User: A phenylalanine on a strand, with two aspartates a little further along the chain, marks this site on a dual specificity protein phosphatase family protein from Shewanella.

The target's sequence is MTALENCFTVDDKLLRCAQPTAAGFQQLQRLGIKHVLNLRNYHSDAKPAQGSGLTLHKLAMDAGDISTTQLRQAVALIDSLDGPVLVHCWHGSDRTGAVVAAYRILKQGWSKQVAIDELLHGGYGFHSIYSNLVDTLERL

The starting minibinder, 73 residues long, is MLQVEIDPAEFSPRDARIIRLAVALSNAQHAGGLALARALGLAARNFRRTGRRKIGRFFRRLYREAYRKELAN

Folding the sequences together gives this model.
Amino acid sequence: MTALENCFTVDDKLLRCAQPTAAGFQQLQRLGIKHVLNLRNYHSDAKPAQGSGLTLHKLAMDAGDISTTQLRQAVALIDSLDGPVLVHCWHGSDRTGAVVAAYRILKQGWSKQVAIDELLHGGYGFHSIYSNLVDTLERL
Amino acid sequence: MLQVEIDPAEFSPRDARIIRLAVALSNAQHAGGLALARALGLAARNFRRTGRRKIGRFFRRLYREAYRKELAN
Repeated sequence: MTALENCFTVDDKLLRCAQPTAAGFQQLQRLGIKHVLNLRNYHSDAKPAQGSGLTLHKLAMDAGDISTTQLRQAVALIDSLDGPVLVHCWHGSDRTGAVVAAYRILKQGWSKQVAIDELLHGGYGFHSIYSNLVDTLERL
Repeated sequence: MLQVEIDPAEFSPRDARIIRLAVALSNAQHAGGLALARALGLAARNFRRTGRRKIGRFFRRLYREAYRKELAN
């Protein structure tokens, strides 16, 4: 059992992954991560991250119904935080991928085509039933 | 555990930080073997596809080296 799964750097500020375990949060702290952004609706990191020293944030999102406002809010939050941020959902694929794509577009100046290609084909496990995310990113 | 040397003449401090974090994440997720090699290959592809060709080449080299060691065992 791996403490961190589907976990990758986005740049020197942002990392992405699936839901960390308690051991995973300890590893993130040792790696120098300062902030965790949880995108899950009904799950809290408070208990599994207890004692890790990480600052916890939550912006709950439904993968089938993400708005451009929610994506802008997530990117603005990530941008505002001092120190490296890990963003995650359950699998680290769809909600996480949408936030990463928005970060590429809004912060890094990537074209929508390249950012959406990363979401869909970057090897992070995008689920095709969430094609609504492409429509949302096109309107971003 | 994968350890890497990053040539400061080849990579900016920012790119070196990205590489070190990606290597650290690979080590944290995989003890070694084919799983680590595959993760390095995925990283190489993702960096190349997103315009970070020098970093992509760096990880492709790591992938090939890890794979070669597995075939020798």

How should I read each mutant's result?

Expert: Every structure and every shift in binding here is a computed prediction, with no measurement behind it. Each mutant is built from the baseline, the best design so far, and compared with it. Mutations always refer to the binder.

User: What does A22I+R49N do, with one change in helix 1 and one in helix 2?

Expert: The starting design has no reliable placement on the target, so neither old residue has known partners. The pair is expected to reduce affinity and is dropped. The mutant's placement is also uncertain, leaving the loss unexplained.

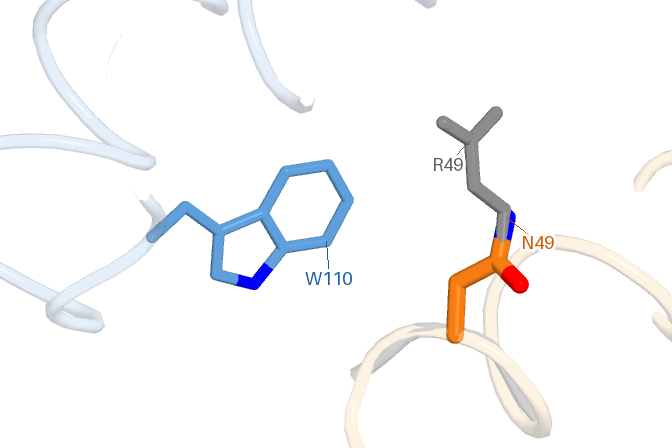
R49N near target Trp110, with the old binder overlaid on the new pose, the old side chain gray, the new one orange and the target's residues blue. These views use one predicted model apiece and draw its polar contacts as dashes; the discussion ignores those that don't recur across predictions.

User: And L42Q, which makes a helix 2 leucine polar?

Expert: Affinity is expected to stay about the same, so the baseline keeps Leu42. Neither version docks in a dependable way.

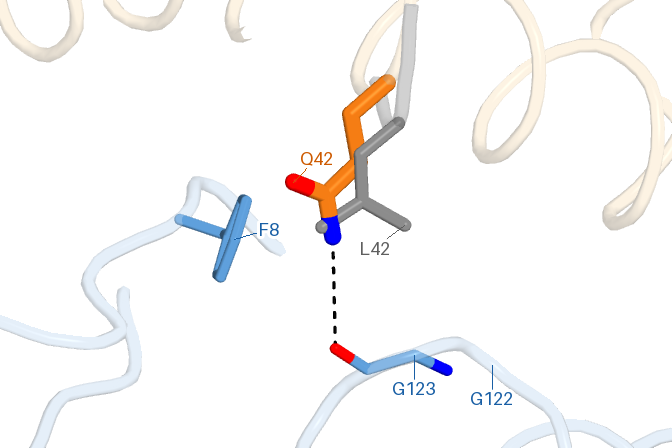
L42Q with target Phe8, Gly122 and Gly123.

User: What about replacing two helix 1 leucines, with L21F+L25K?

Expert: That is expected to reduce affinity, and both leucines stay. A charge may disrupt a hydrophobic face, but the docking remains unclear and the two mutations cannot be separated.

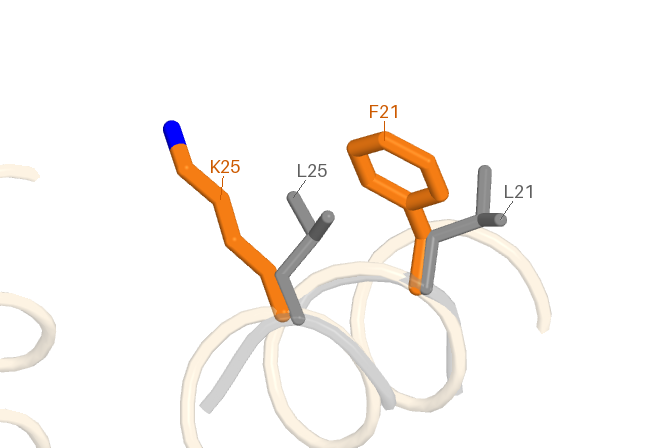
L21F+L25K, with the old binder overlaid on the new pose and no target residue near enough to draw.

User: How does L25Q fare alone?

Expert: It too is expected to reduce affinity and is set aside. There are no trustworthy contacts to read, though the result suggests that leucine's nonpolar character is useful here.

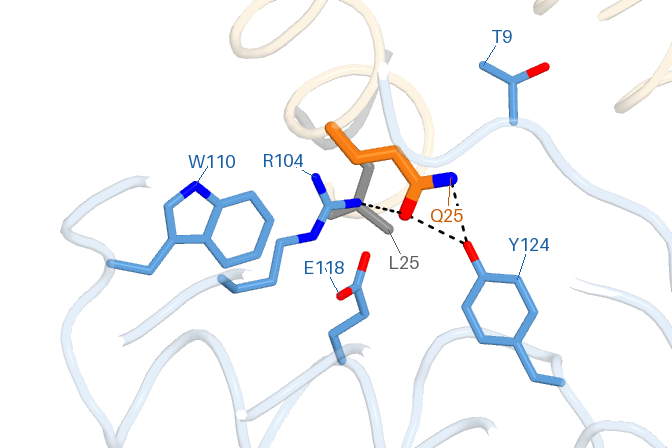
L25Q with target Thr9, Arg104, Trp110, Glu118 and Tyr124, the old binder overlaid on the new pose.

User: R17H shortens a basic side chain in helix 1. Does it matter?

Expert: No real change in affinity is expected, and the binder still has no settled position. The baseline retains Arg17.

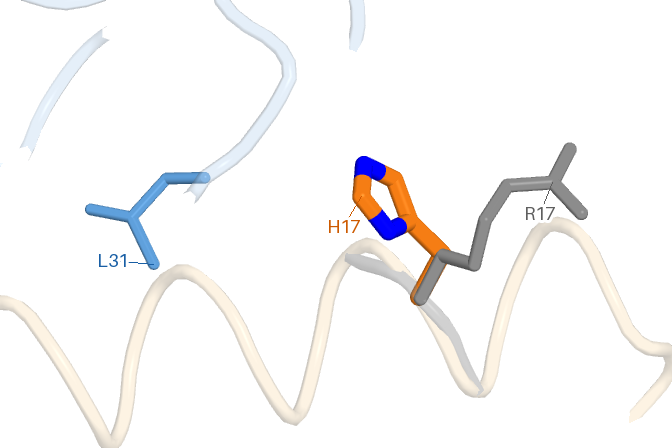
R17H near target Leu31, the old binder overlaid on the new pose.

User: And R14S, a turn earlier?

Expert: Removing this charge is expected to leave affinity much as it is, with the docking still unresolved. Binder Arg14 stays.

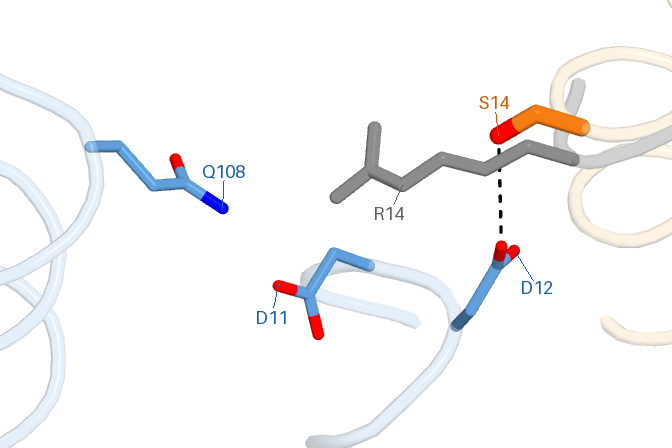
R14S with target Asp11, Asp12 and Gln108.

User: What happens when A22L+Q29E adds bulk and an acid to helix 1?

Expert: Together they are expected to reduce affinity, so neither is kept. Without a credible complex, no contact accounts for it.

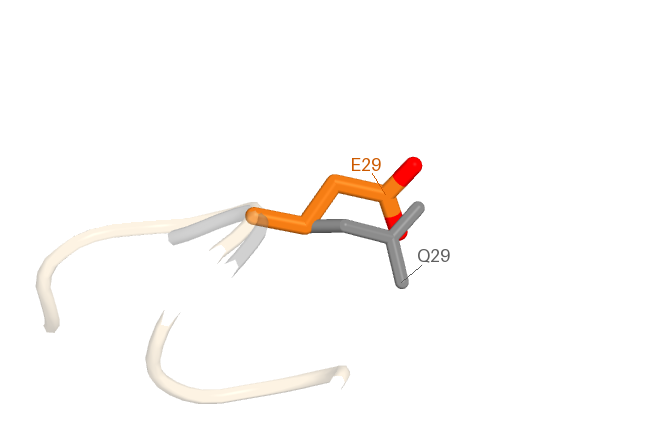
Q29E, with the old binder overlaid on the new pose and no target residue within drawing range.

User: A24Y puts a large ring on the same helix. What follows?

Expert: The tyrosine is expected to reduce affinity, and the starting design remains the baseline. Crowding is possible, but the placement is too uncertain to show it.

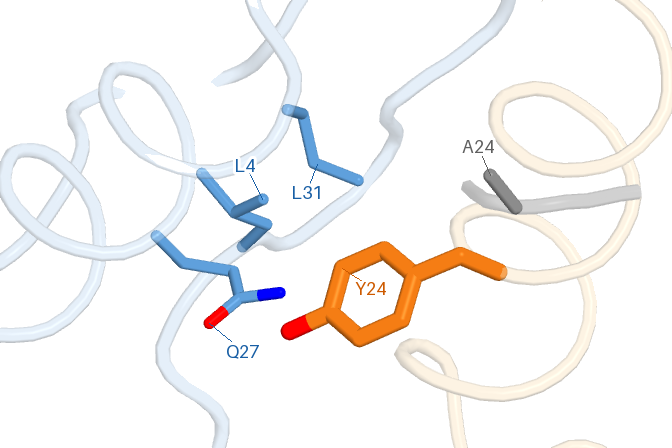
A24Y with target Leu4, Gln27 and Leu31.

User: What about N27R+L42K, which adds a positive charge to each of the first two helices?

Expert: Neither old residue has assignable contacts. This mutant is expected to enhance affinity and becomes the baseline, now with a defined position on the target. Binder Arg27 has no lasting partner there, while Lys42 just grazes target Asn6 and Gly123. Such slight contacts do not explain the gain, and neither mutation can take sole credit.

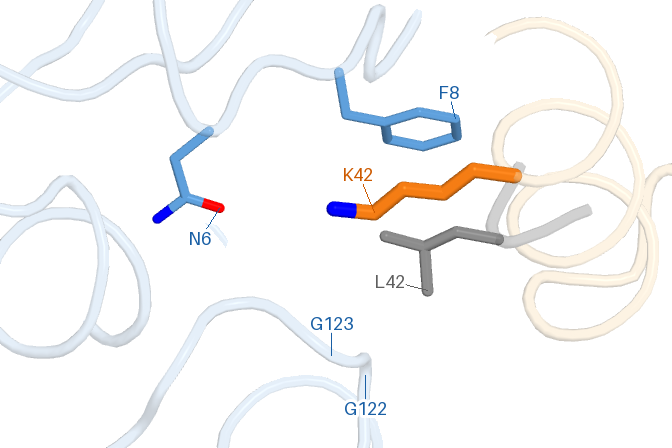
L42K with target Asn6, Phe8, Gly122 and Gly123.

User: From there, what does R17K+A22Y+Q29I+N46V do?

Expert: In helix 1, binder Arg17 forms a salt bridge with target Asp12, Ala22 rests against target Thr9, and Gln29 lies against target Leu4 and Cys7. In helix 2, Asn46 meets target Phe8 and hydrogen bonds to target Tyr124. The combination is expected to reduce affinity greatly and is discarded. The defined docking disappears, perhaps because tyrosine crowds the strand while valine cannot make asparagine's side-chain hydrogen bond.

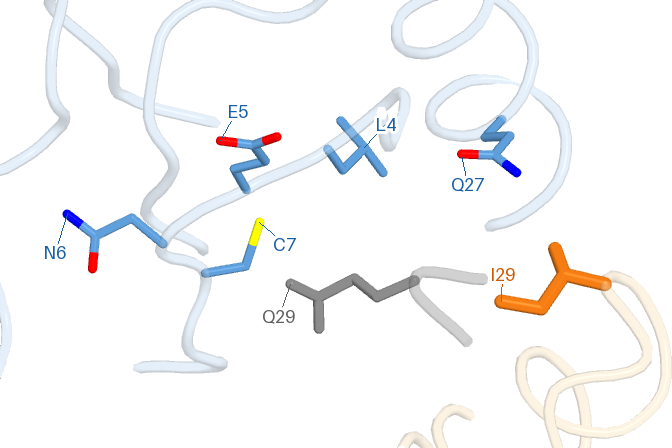
Q29I overlaid on the earlier design's pose, with target Leu4, Glu5, Asn6, Cys7 and Gln27.

User: And D7S+D15E+R53P+F58L?

Expert: Binder Asp7 is in a loop, Asp15 in helix 1, and Arg53 and Phe58 in helix 3, and none consistently touches the target. The set is expected to enhance affinity, so all four are carried forward. The new residues also stay off the interface, but binder Ala24 and Leu25 gain contact with target Leu31, while binder Ala22 eases away from target Thr9. The benefit may come indirectly, through how helix 1 is seated.

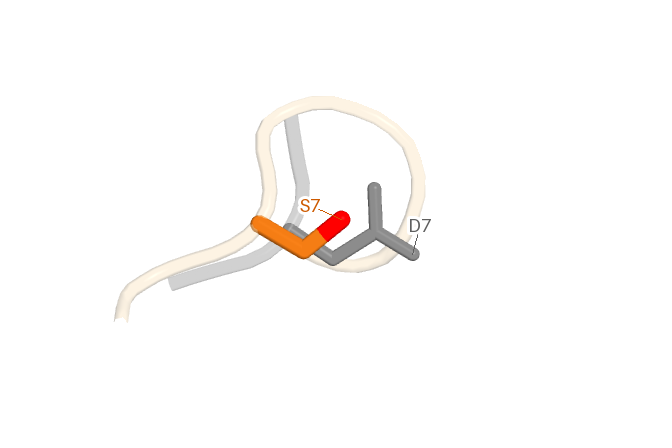
D7S, with no target residue close enough to draw.

User: What comes of R14L+A22G+L25F+Q29N, all along helix 1?

Expert: Binder Arg14 makes salt bridges with target Asp11 and Asp12, and Ala22 brushes target Thr9. Binder Leu25 nestles among target Cys7, Phe8, Leu15 and Leu31, while Gln29 meets target Leu4 and Cys7. The mutant is expected to reduce affinity and is not kept.

The binder shifts. Its Phe25 additionally reaches target Leu28 and Leu86, its Leu21 moves onto target Leu31, Ile33 and Pro84, and its Asn29 hydrogen bonds to the backbone of target Cys7. However, the salt bridges from binder positions 14 and 17 vanish. The extra hydrophobic contact apparently fails to offset what is lost.

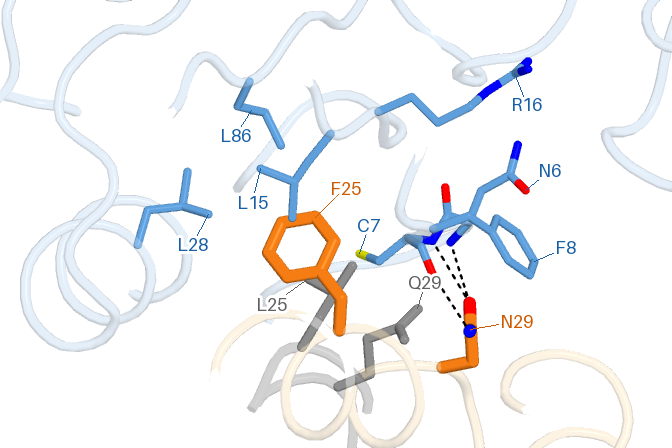
L25F+Q29N among target residues including Cys7, Phe8, Leu15, Leu28 and Leu86.

User: What about R52W, in the loop after helix 2?

Expert: Binder Arg52 only skims target Asp11. Tryptophan is expected to reduce affinity sharply, so arginine stays. The new ring finds no stable partner. Binder Lys42 gains contact with target Phe8, but binder Asn46 and Phe47 lose theirs, and binder Leu25 leaves target Leu31. Arginine may help position the helices or provide useful charge near the target's aspartates.

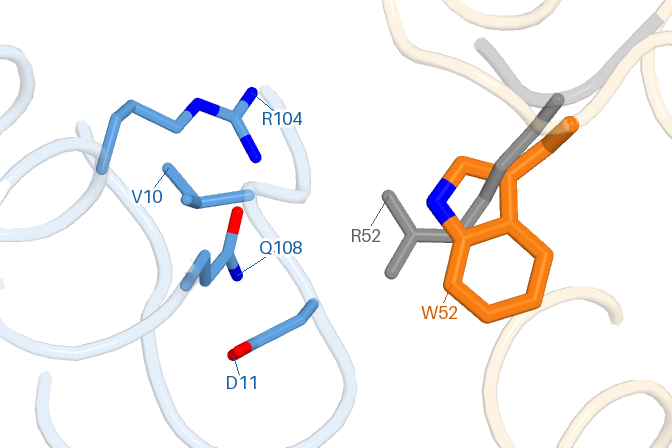
R52W with target Val10, Asp11, Arg104 and Gln108.

User: How does A22V+A24M+A28G+R45Y turn out?

Expert: Binder Ala22 lightly touches target Thr9, Ala24 sits against target Leu31, and Ala28 lies against target Gln27, with a backbone hydrogen bond as well. Binder Arg45 grazes target Gly122 and Gly123. These mutations are expected to reduce affinity greatly and are rejected. No reliable docking survives. Larger residues may hold helix 1 away, and glycine may weaken the helix, but the individual effects are unknown.

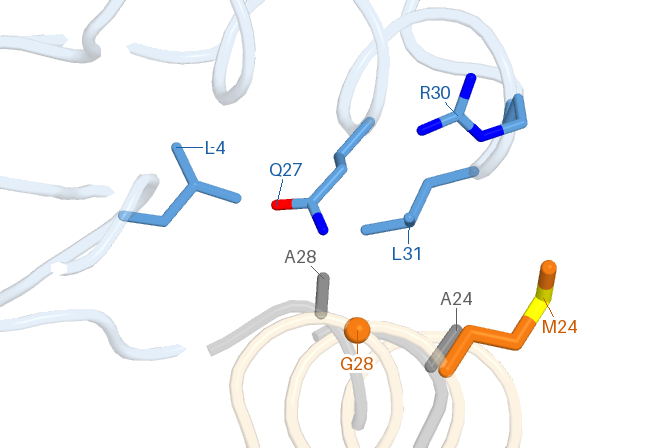
A24M+A28G overlaid on the earlier design's pose, with target Leu4, Gln27, Arg30 and Leu31.

User: And I18N+A22H+A28I+T50E?

Expert: Besides two of those alanines, this replaces binder Ile18, which leans on target Asp11 and Asp12, and binder Thr50, which contacts target Arg104 and Trp110. It is expected to reduce affinity by a wide margin, leaving the baseline unchanged. The placement again becomes uncertain, plausibly because the fit of both helices is disturbed at once.

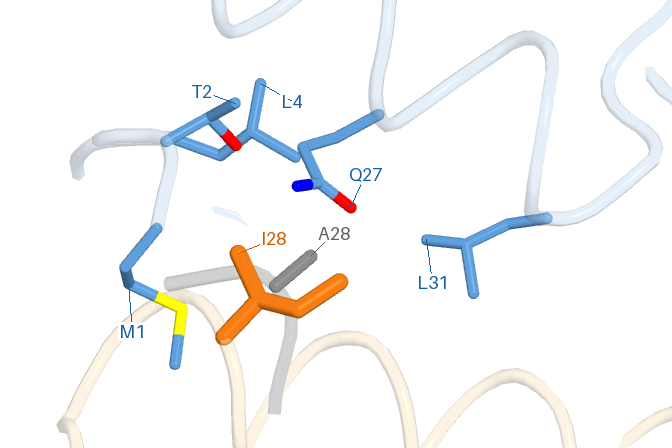
A28I with target Met1, Thr2, Leu4, Gln27 and Leu31.

User: What does A22H do by itself, given alanine's faint contact with target Thr9?

Expert: Histidine is expected to reduce affinity, so alanine remains. The ring contacts target Phe8 and Thr9 and hydrogen bonds to the latter, and binder Gln29 gains a bond to the backbone of target Leu4. Yet binder Leu21, Ala24 and Leu25 lose contact with target Asp12, Leu31 and Leu15, respectively. The local gain seems to cost the helix its wider fit.

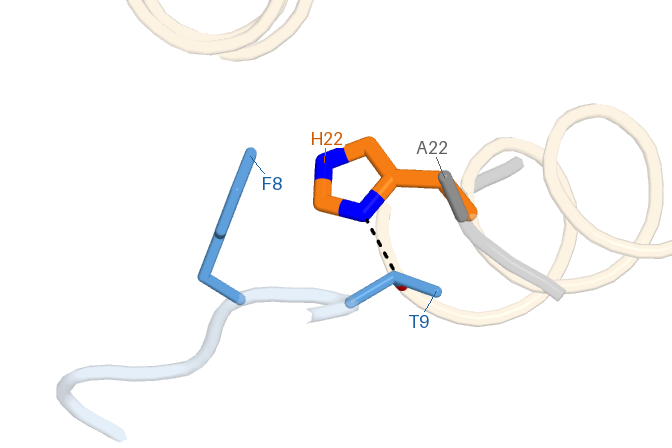
A22H with target Phe8 and Thr9.

User: What about A22N+L25F?

Expert: Binder Ala22 sits beside target Thr9, and Leu25 occupies the hydrophobic patch around target Phe8 and Leu15. Changing both is expected to reduce affinity severely, and the pair is dropped. The complex is no longer well defined, possibly because two larger side chains overfill one helix face.

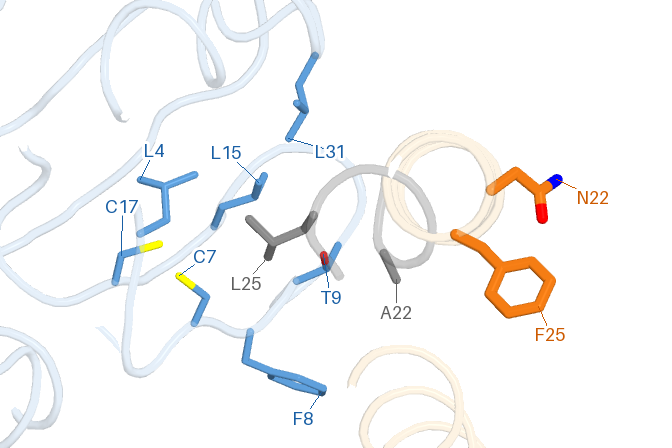
A22N+L25F overlaid on the earlier design's pose, with target residues including Cys7, Phe8, Thr9, Leu15 and Leu31.

User: P8S+R27N alters a loop and restores the original residue at position 27. What is the effect?

Expert: Neither binder Pro8 nor Arg27 keeps a contact with the target. The mutant is expected to reduce affinity, so both stay. Their replacements also lack steady partners, but binder Leu25 loses target Leu15 and Leu31. An indirect effect of loop stiffness or charge is conceivable, though the contacts do not identify a cause.

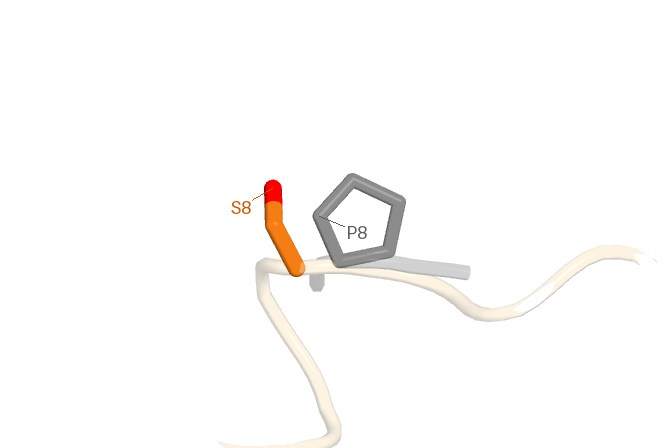
P8S, with no target residue near enough to show.

User: And A35S, in the loop between helices 1 and 2?

Expert: Binder Ala35 has no persistent contact with the target. Serine is expected to enhance affinity greatly, and this mutant becomes the baseline. Ser35 has no regular partner on the target either. Elsewhere, binder Leu21 gains target Leu15, and Phe47 moves from target Phe8 to Thr9. Binder Gln29 gives up its packing against target Leu4 and Cys7 and gains a hydrogen bond to that leucine's backbone. Serine may favor a loop shape that seats the helices better, although that is an inference.

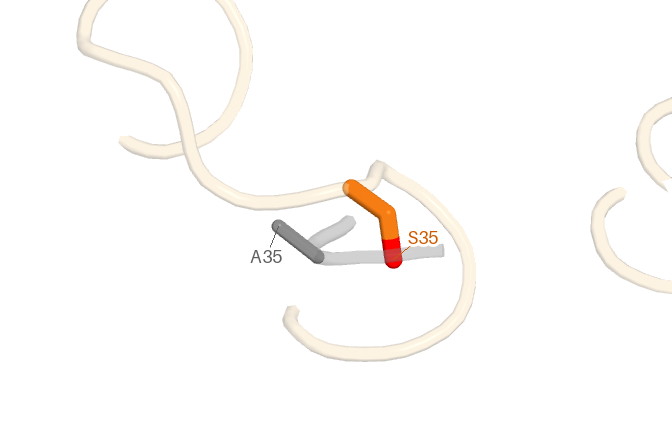
A35S, with no target residue within drawing range.

User: Which design is best overall?

Expert: The one carrying D7S+D15E+N27R+A35S+L42K+R53P+F58L. Together these mutations are expected to enhance affinity greatly over the start, and the interface is modelled with confidence.

Its sequence is MLQVEISPAEFSPREARIIRLAVALSRAQHAGGLSLARALGKAARNFRRTGRPKIGRLFRRLYREAYRKELAN

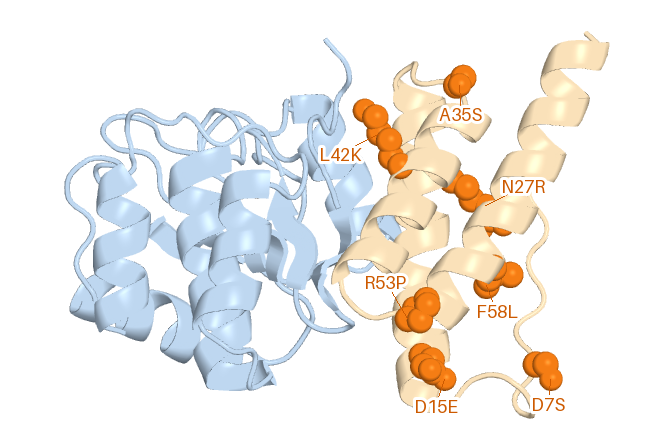
The whole final complex, with the target pale blue, the binder pale orange and the side chains that differ from the start as orange spheres.

User: So what does this target want from a binder?

Expert: The predictions favor two helices meeting the strand that bears target Phe8 and Thr9. On helix 1, binder Arg14 and Arg17 supply positive charge at the acidic patch of target Asp11 and Asp12, with binder Ile18 alongside. Binder Leu21 covers target Thr9 and Leu15, and Leu25 covers target Cys7 and Phe8. Small alanines at binder positions 24 and 28 fit against target Leu31 and Gln27, while binder Gln29 offers hydrogen bonds to the target backbone at Leu4 and Cys7.

On helix 2, binder Asn46 contacts target Phe8 and hydrogen bonds to target Tyr124, and the aromatic Phe47 rests on target Thr9. Binder Arg49 reaches the backbone of target His121, and Thr50 sits against target Trp110.

The predictions argue against replacing binder Ala22 or Leu25, enlarging Ala24, or putting tryptophan in place of Arg52, though many substitutions appear only in combinations. Added contacts can come at the expense of the overall fit. Every retained mutation lies outside the main interface, so the predictions favor preserving that face while adjusting the loops and surfaces around it.